Side-chain changes in a nanobody modelled against a Vibrionaceae glutaredoxin

The starting design was a 117-residue nanobody (VHH) that sat against helices and neighbouring loops of its target, a Vibrionaceae glutaredoxin. All structures were computed models, and all binding outcomes were predictions drawn from them, not measurements.

Target sequence: MKRITLYMGPRCPHCEAAKAYLDKKGLRYRVVDTATPKGKKLLAATGSRGVPVICIGDTTLRGFSPKAVEKALKGE

Starting nanobody sequence: QVQLQESGGGLVQPGGSLRLSCAASGSTSSIYLMGWYRQAPGKQRELVAAISIRGDADYADSVKGRFTISRDNAKNTVYLQMNSLKPEDTAVYYCTAFDVDDGDYYWGQGTQVTVSS

Numbering ran sequentially along each chain, without an antibody scheme. The binder's CDR1 residues Tyr32 and Leu33 covered the target helix from Pro13 to Ala20, and framework Leu47 met target His14. In CDR2, Ser52, Asp56 and Asp58 gathered around target Arg11, Pro13 and Glu16. CDR3 lay across target Ala17, Ala20, Tyr21, Lys24, Phe64 and Pro66.

Round 1. Binder aspartate 56, which lay against target Arg11 and the like-charged Glu16, was changed to threonine. Carrying this change, the binder was predicted to be greatly improved over the start, and it became the running best. Thr56 kept both neighbours and hydrogen-bonded to Glu16, as binder Tyr32 now did too. Replacing charge repulsion with a hydroxyl donor probably explained the gain.

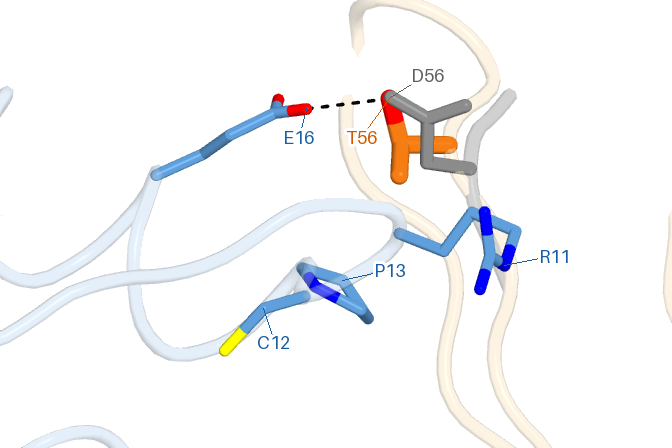
Aspartate 56 (old side chain, gray) to threonine (new, orange), with target Arg11, Cys12, Pro13 and Glu16 (blue). The close-ups each come from a single predicted structure, whose polar contacts are dashed; only those that persist from model to model count as bonds in the text.

Round 2. CDR2 alanine 50, which grazed target Pro13 and His14, was changed to lysine. Judged against the running best, this conferred sharply diminished predicted binding. Lys50 packed on His14, but binder Leu47 lost that residue and Phe98 lost target Tyr21. The longer chain probably crowded a tight space.

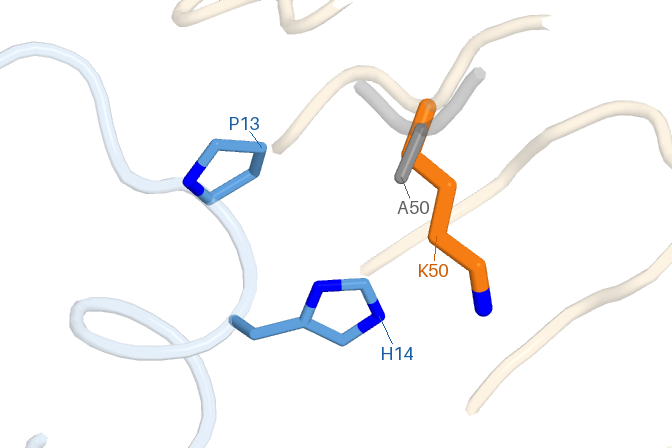
Alanine 50 to lysine, with target Pro13 and His14.

Round 3. Here aspartate 58 to glutamate and aspartate 101 to proline were examined. Asp58 had rested on target Pro13, and Asp101 had formed a salt bridge with target Lys24. Predicted binding was strongly diminished. Glu58 added a hydrogen bond to target His14, but Pro101 scarcely reached Lys24. Losing the salt bridge was a plausible cost, although neither change was tested alone.

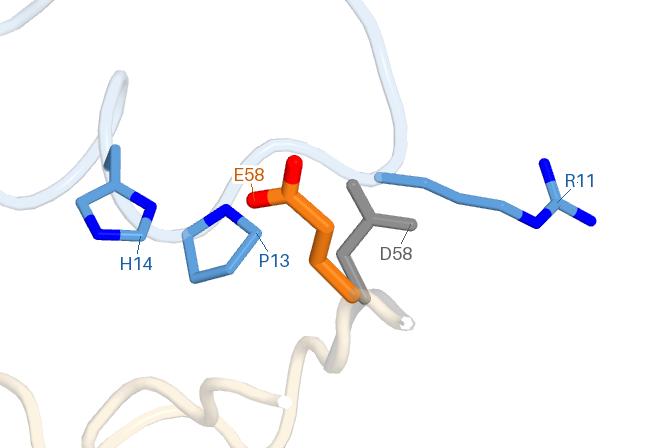
Aspartate 58 to glutamate, with target Arg11, Pro13 and His14.

Round 4. CDR2 isoleucine 51 was changed to phenylalanine and alanine 57 to tryptophan. Both had brushed target Pro13, and Ala57 also Arg11. Benchmarked against the running best, the variant ranked lower for predicted binding. Both rings stayed marginal, while target His14 exchanged binder Leu47 for Tyr37 and Tyr105. The added bulk may have shifted the fit.

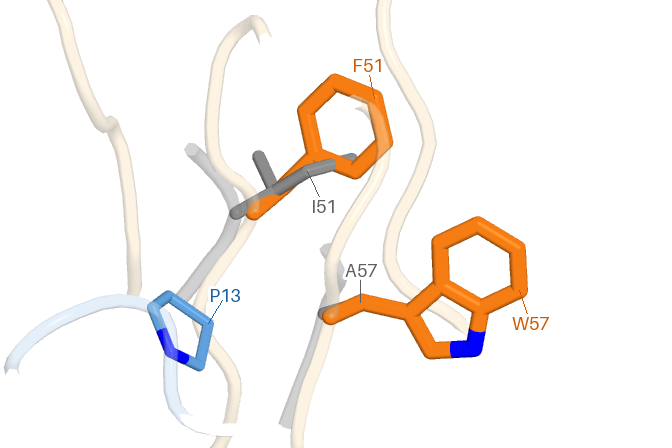
Alanine 57 to tryptophan and isoleucine 51 to phenylalanine, with target Pro13.

Round 5. CDR3 valine 100, seated on target Ala20 and Tyr21, was changed to phenylalanine. The resulting binder was predicted to be severely impaired relative to the running best. Phe100 also reached target Lys24, and binder Asp104 formed a salt bridge with target Lys67. However, binder Phe98 lost Ala17 and Tyr21, and Leu47 lost His14, suggesting that the rigid ring displaced existing packing.

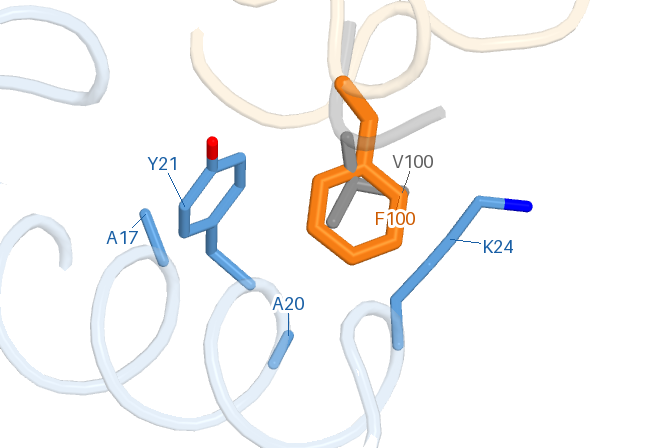
Valine 100 to phenylalanine, with target Ala17, Ala20, Tyr21 and Lys24.

Round 6. Tyrosine 32, which covered target Glu16, Ala17 and Ala20 and hydrogen-bonded to Glu16, was changed to phenylalanine. Valine 100, on target Ala20 and Tyr21, was changed to leucine. Together they conferred improved predicted binding, and both were carried forward. Phe32 kept the packing without the hydrogen bond, and Leu100 extended to target Lys24. Leucine perhaps supplied reach without a ring's bulk, but the contributions were not separated.

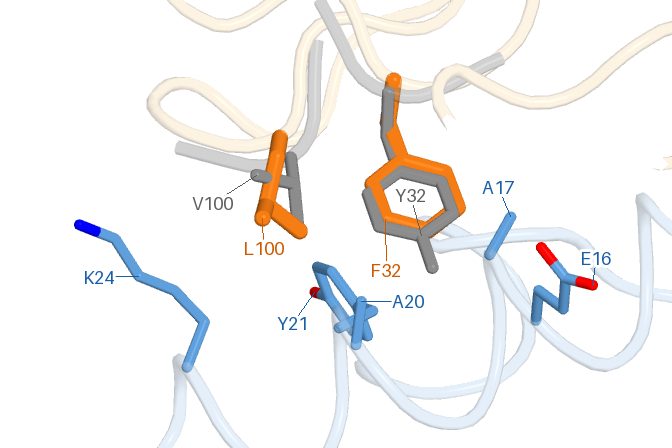
Tyrosine 32 to phenylalanine and valine 100 to leucine, with target Glu16, Ala17, Ala20, Tyr21 and Lys24.

Round 7. Phenylalanine 32 to tryptophan was examined with aspartate 58 to glutamate. Phe32 had covered target Glu16, Ala17 and Ala20, and Asp58 had met Pro13. Predicted binding fell steeply. Trp32 lost Glu16, binder Thr56 lost Pro13, and Glu58 again hydrogen-bonded to target His14. Either enlarged side chain could have disturbed the fit.

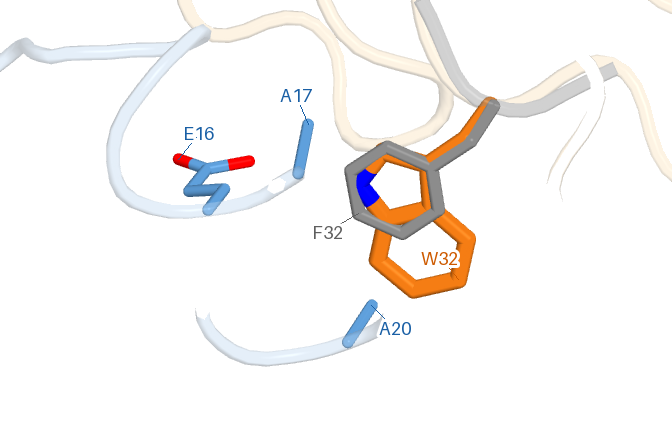
Phenylalanine 32 to tryptophan, with target Glu16, Ala17 and Ala20.

Round 8. Leucine 33, on target Pro13, His14 and Ala17, was changed to threonine. Serine 52, which touched Pro13 and hydrogen-bonded to target Glu16, was changed to tryptophan. The variant ranked far below the running best for predicted binding. No reliable arrangement of the complex emerged, so lost nonpolar packing at 33 and crowding at 52 remained conjectures.

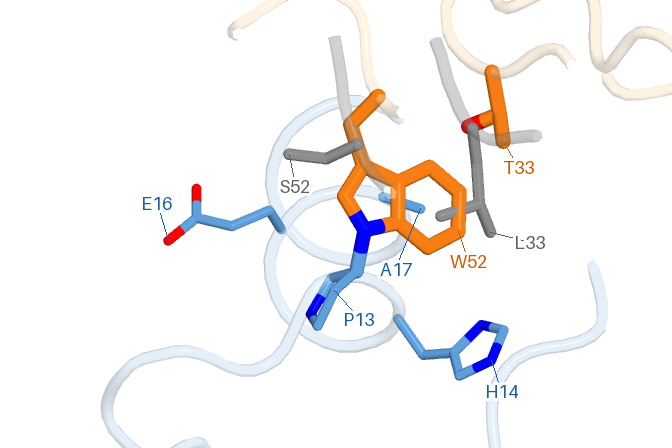
Serine 52 to tryptophan and leucine 33 to threonine, with target Pro13, His14, Glu16 and Ala17.

Round 9. Isoleucine 51, at the edge of target Pro13, was changed to tryptophan. Threonine 56, which contacted target Arg11, Cys12 and Pro13 and hydrogen-bonded to Glu16, was changed to methionine. With both, the binder was greatly impaired in predicted binding. Trp51 found no lasting contact, and Met56 lost Cys12 and the hydrogen bond. The missing hydroxyl may have mattered, as may the bulk at 51.

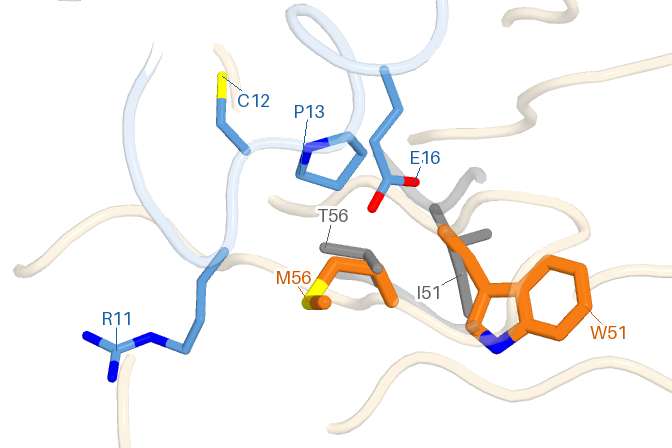
Threonine 56 to methionine and isoleucine 51 to tryptophan, with target Arg11, Cys12, Pro13 and Glu16.

Round 10. Serine 52 was changed to threonine and threonine 56 back to aspartate; each had touched target Pro13 and hydrogen-bonded to Glu16. Judged against the running best, the pair conferred diminished predicted binding. Thr52 packed on both residues without the hydrogen bond, and Asp56 only skimmed Pro13. As in round 1, an acid seemed ill suited beside Glu16.

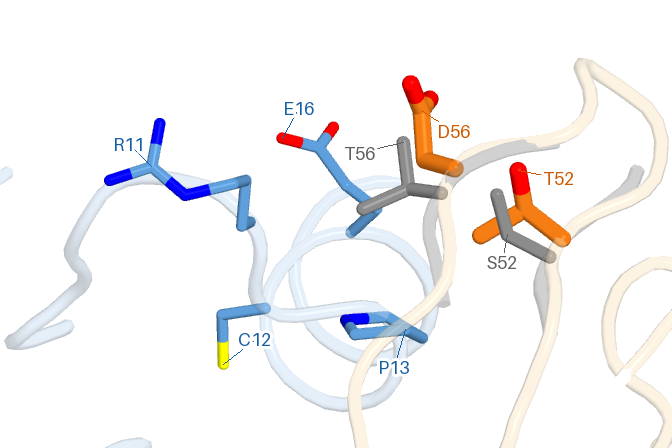
Threonine 56 to aspartate and serine 52 to threonine, with target Arg11, Cys12, Pro13 and Glu16.

Round 11. Here alanine 57, in light contact with target Arg11 and Pro13, was changed to isoleucine. Predicted binding was essentially unaffected, and the change was not kept. Ile57 remained just as peripheral, which probably left its extra carbons little to pack against.

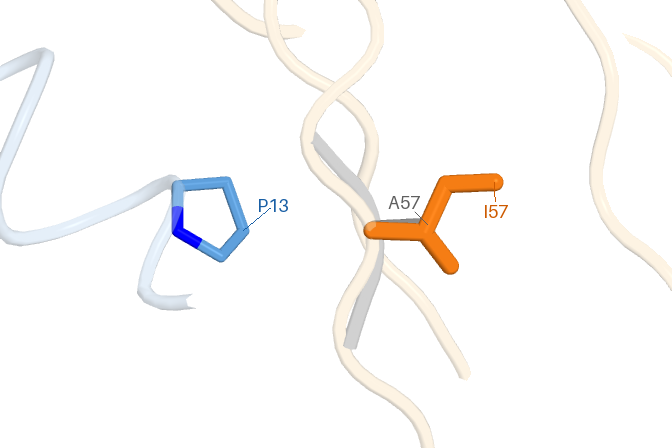
Alanine 57 to isoleucine, with target Pro13.

Round 12. Leucine 33, on target Pro13, His14 and Ala17, was changed to histidine, and threonine 56, hydrogen-bonded to target Glu16, to aspartate. The variant ranked far lower than the running best for predicted binding. It could not be placed on the target with confidence. A polar ring on nonpolar surface and renewed repulsion from Glu16 were both possible causes.

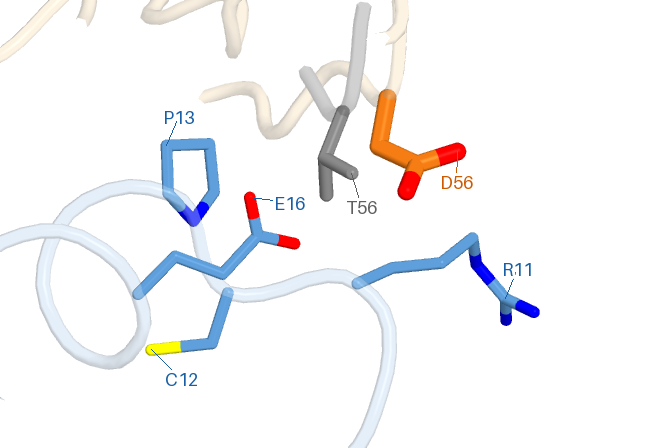
Threonine 56 to aspartate, with target Arg11, Cys12, Pro13 and Glu16.

Round 13. In CDR3, aspartate 104, which had no persistent target contact, was changed to glutamate, and tyrosine 105, on target Pro66, to phenylalanine. Carrying both, the binder was improved in predicted binding and became the running best. Glu104 just reached target Lys67, while Phe105 packed on target Phe64 as well as Pro66. Better nonpolar packing or charge attraction could have contributed.

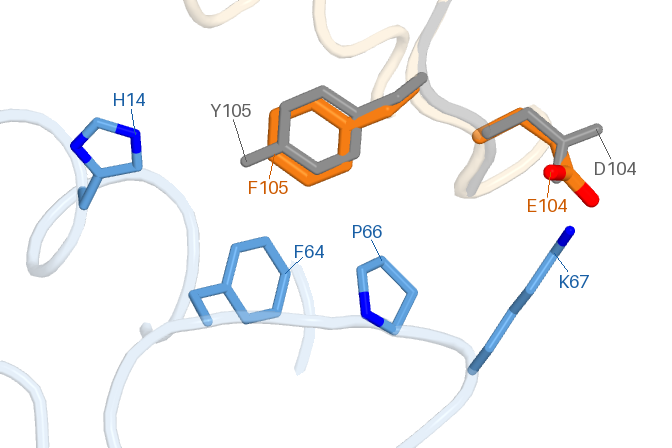
Tyrosine 105 to phenylalanine and aspartate 104 to glutamate, with target His14, Phe64, Pro66 and Lys67.

Round 14. Alanine 50, lightly touching target Pro13 and His14, was changed to threonine, and aspartate 58, on Pro13, to valine. These conferred greatly diminished predicted binding. Thr50 pressed on both residues and Val58 kept Pro13, but binder Leu47, Phe98 and Phe105 lost His14, Tyr21 and Phe64, respectively. The resemblance to round 2 suggested crowding at 50, without clearing Val58.

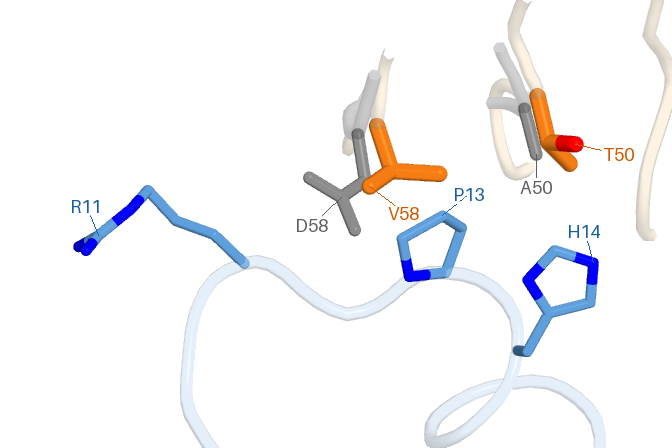
Alanine 50 to threonine and aspartate 58 to valine, with target Arg11, Pro13 and His14.

Round 15. Phenylalanine 32 to arginine was examined with serine 52 to lysine. Phe32 had covered target Glu16, Ala17 and Ala20, while Ser52 had met Pro13 and hydrogen-bonded to Glu16. Predicted binding was heavily diminished, and modelling gave no dependable complex. Although positive charges might attract Glu16, these long chains perhaps fitted the surrounding nonpolar surface poorly.

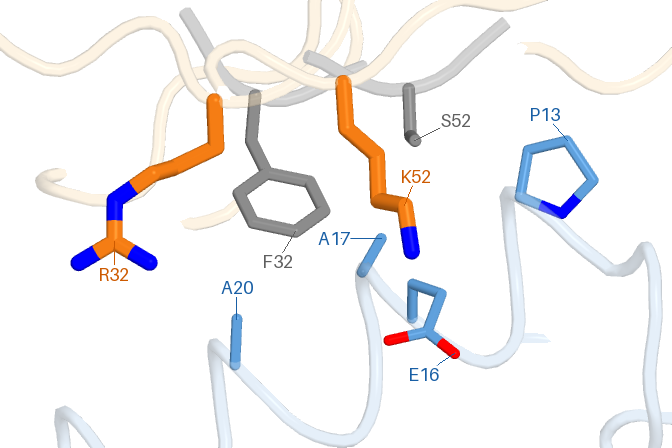
Phenylalanine 32 to arginine and serine 52 to lysine, with target Pro13, Glu16, Ala17 and Ala20.

Round 16. CDR3 glycine 103, which skirted target Tyr21 and Pro66, was changed to leucine. The variant ranked about equally with the running best for predicted binding and was not kept. Leu103 packed on target Tyr21, Lys24 and Lys25, but binder Leu100 lost Tyr21 and Lys24, so one leucine apparently just took over from the other.

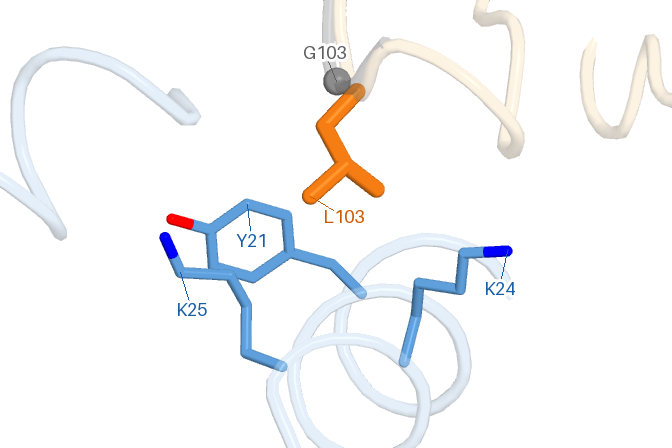
Glycine 103 to leucine, with target Tyr21, Lys24 and Lys25.

The best design overall came from round 13 and carried Phe32, Thr56, Leu100, Glu104 and Phe105. Its interface was modelled with confidence, and its predicted binding far exceeded that of the start.

Final nanobody sequence: QVQLQESGGGLVQPGGSLRLSCAASGSTSSIFLMGWYRQAPGKQRELVAAISIRGTADYADSVKGRFTISRDNAKNTVYLQMNSLKPEDTAVYYCTAFDLDDGEFYWGQGTQVTVSS

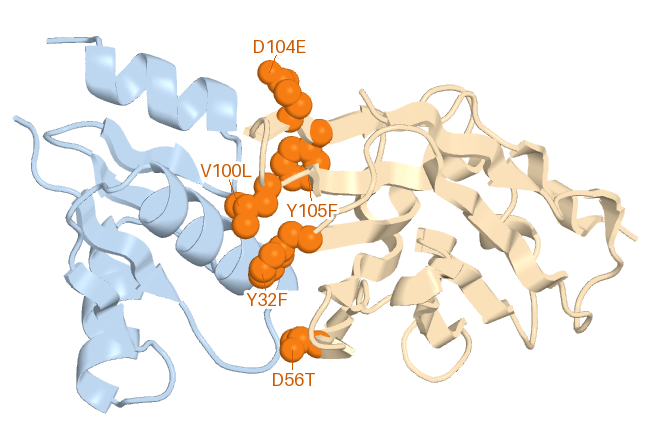
The final complex, with the target pale blue, the binder pale orange and side chains differing from the start as orange spheres.

The predictions favored nonpolar cover of the target helix: binder Phe32 over Glu16, Ala17 and Ala20, Leu33 over Pro13, His14 and Ala17, Leu47 beside His14, and Leu100 over Ala20, Tyr21 and Lys24. Binder Phe98 spanned from that helix to target Phe64 and Pro66, where Phe105 joined it. Target Glu16 was best served by small hydroxyl donors, Ser52 and Thr56, while binder Asp58 rested on Pro13 and Asp101 paired with Lys24.

Single changes argued against an acid at binder position 56, lysine at 50 and phenylalanine at 100, and showed no benefit from isoleucine at 57 or leucine at 103. Paired changes, less conclusively, disfavored aromatics at 51, larger residues at 52, polar residues at 33, tryptophan or arginine at 32, and replacing Asp58 or Asp101. In general, the predictions favored modest changes that preserved the surrounding packing.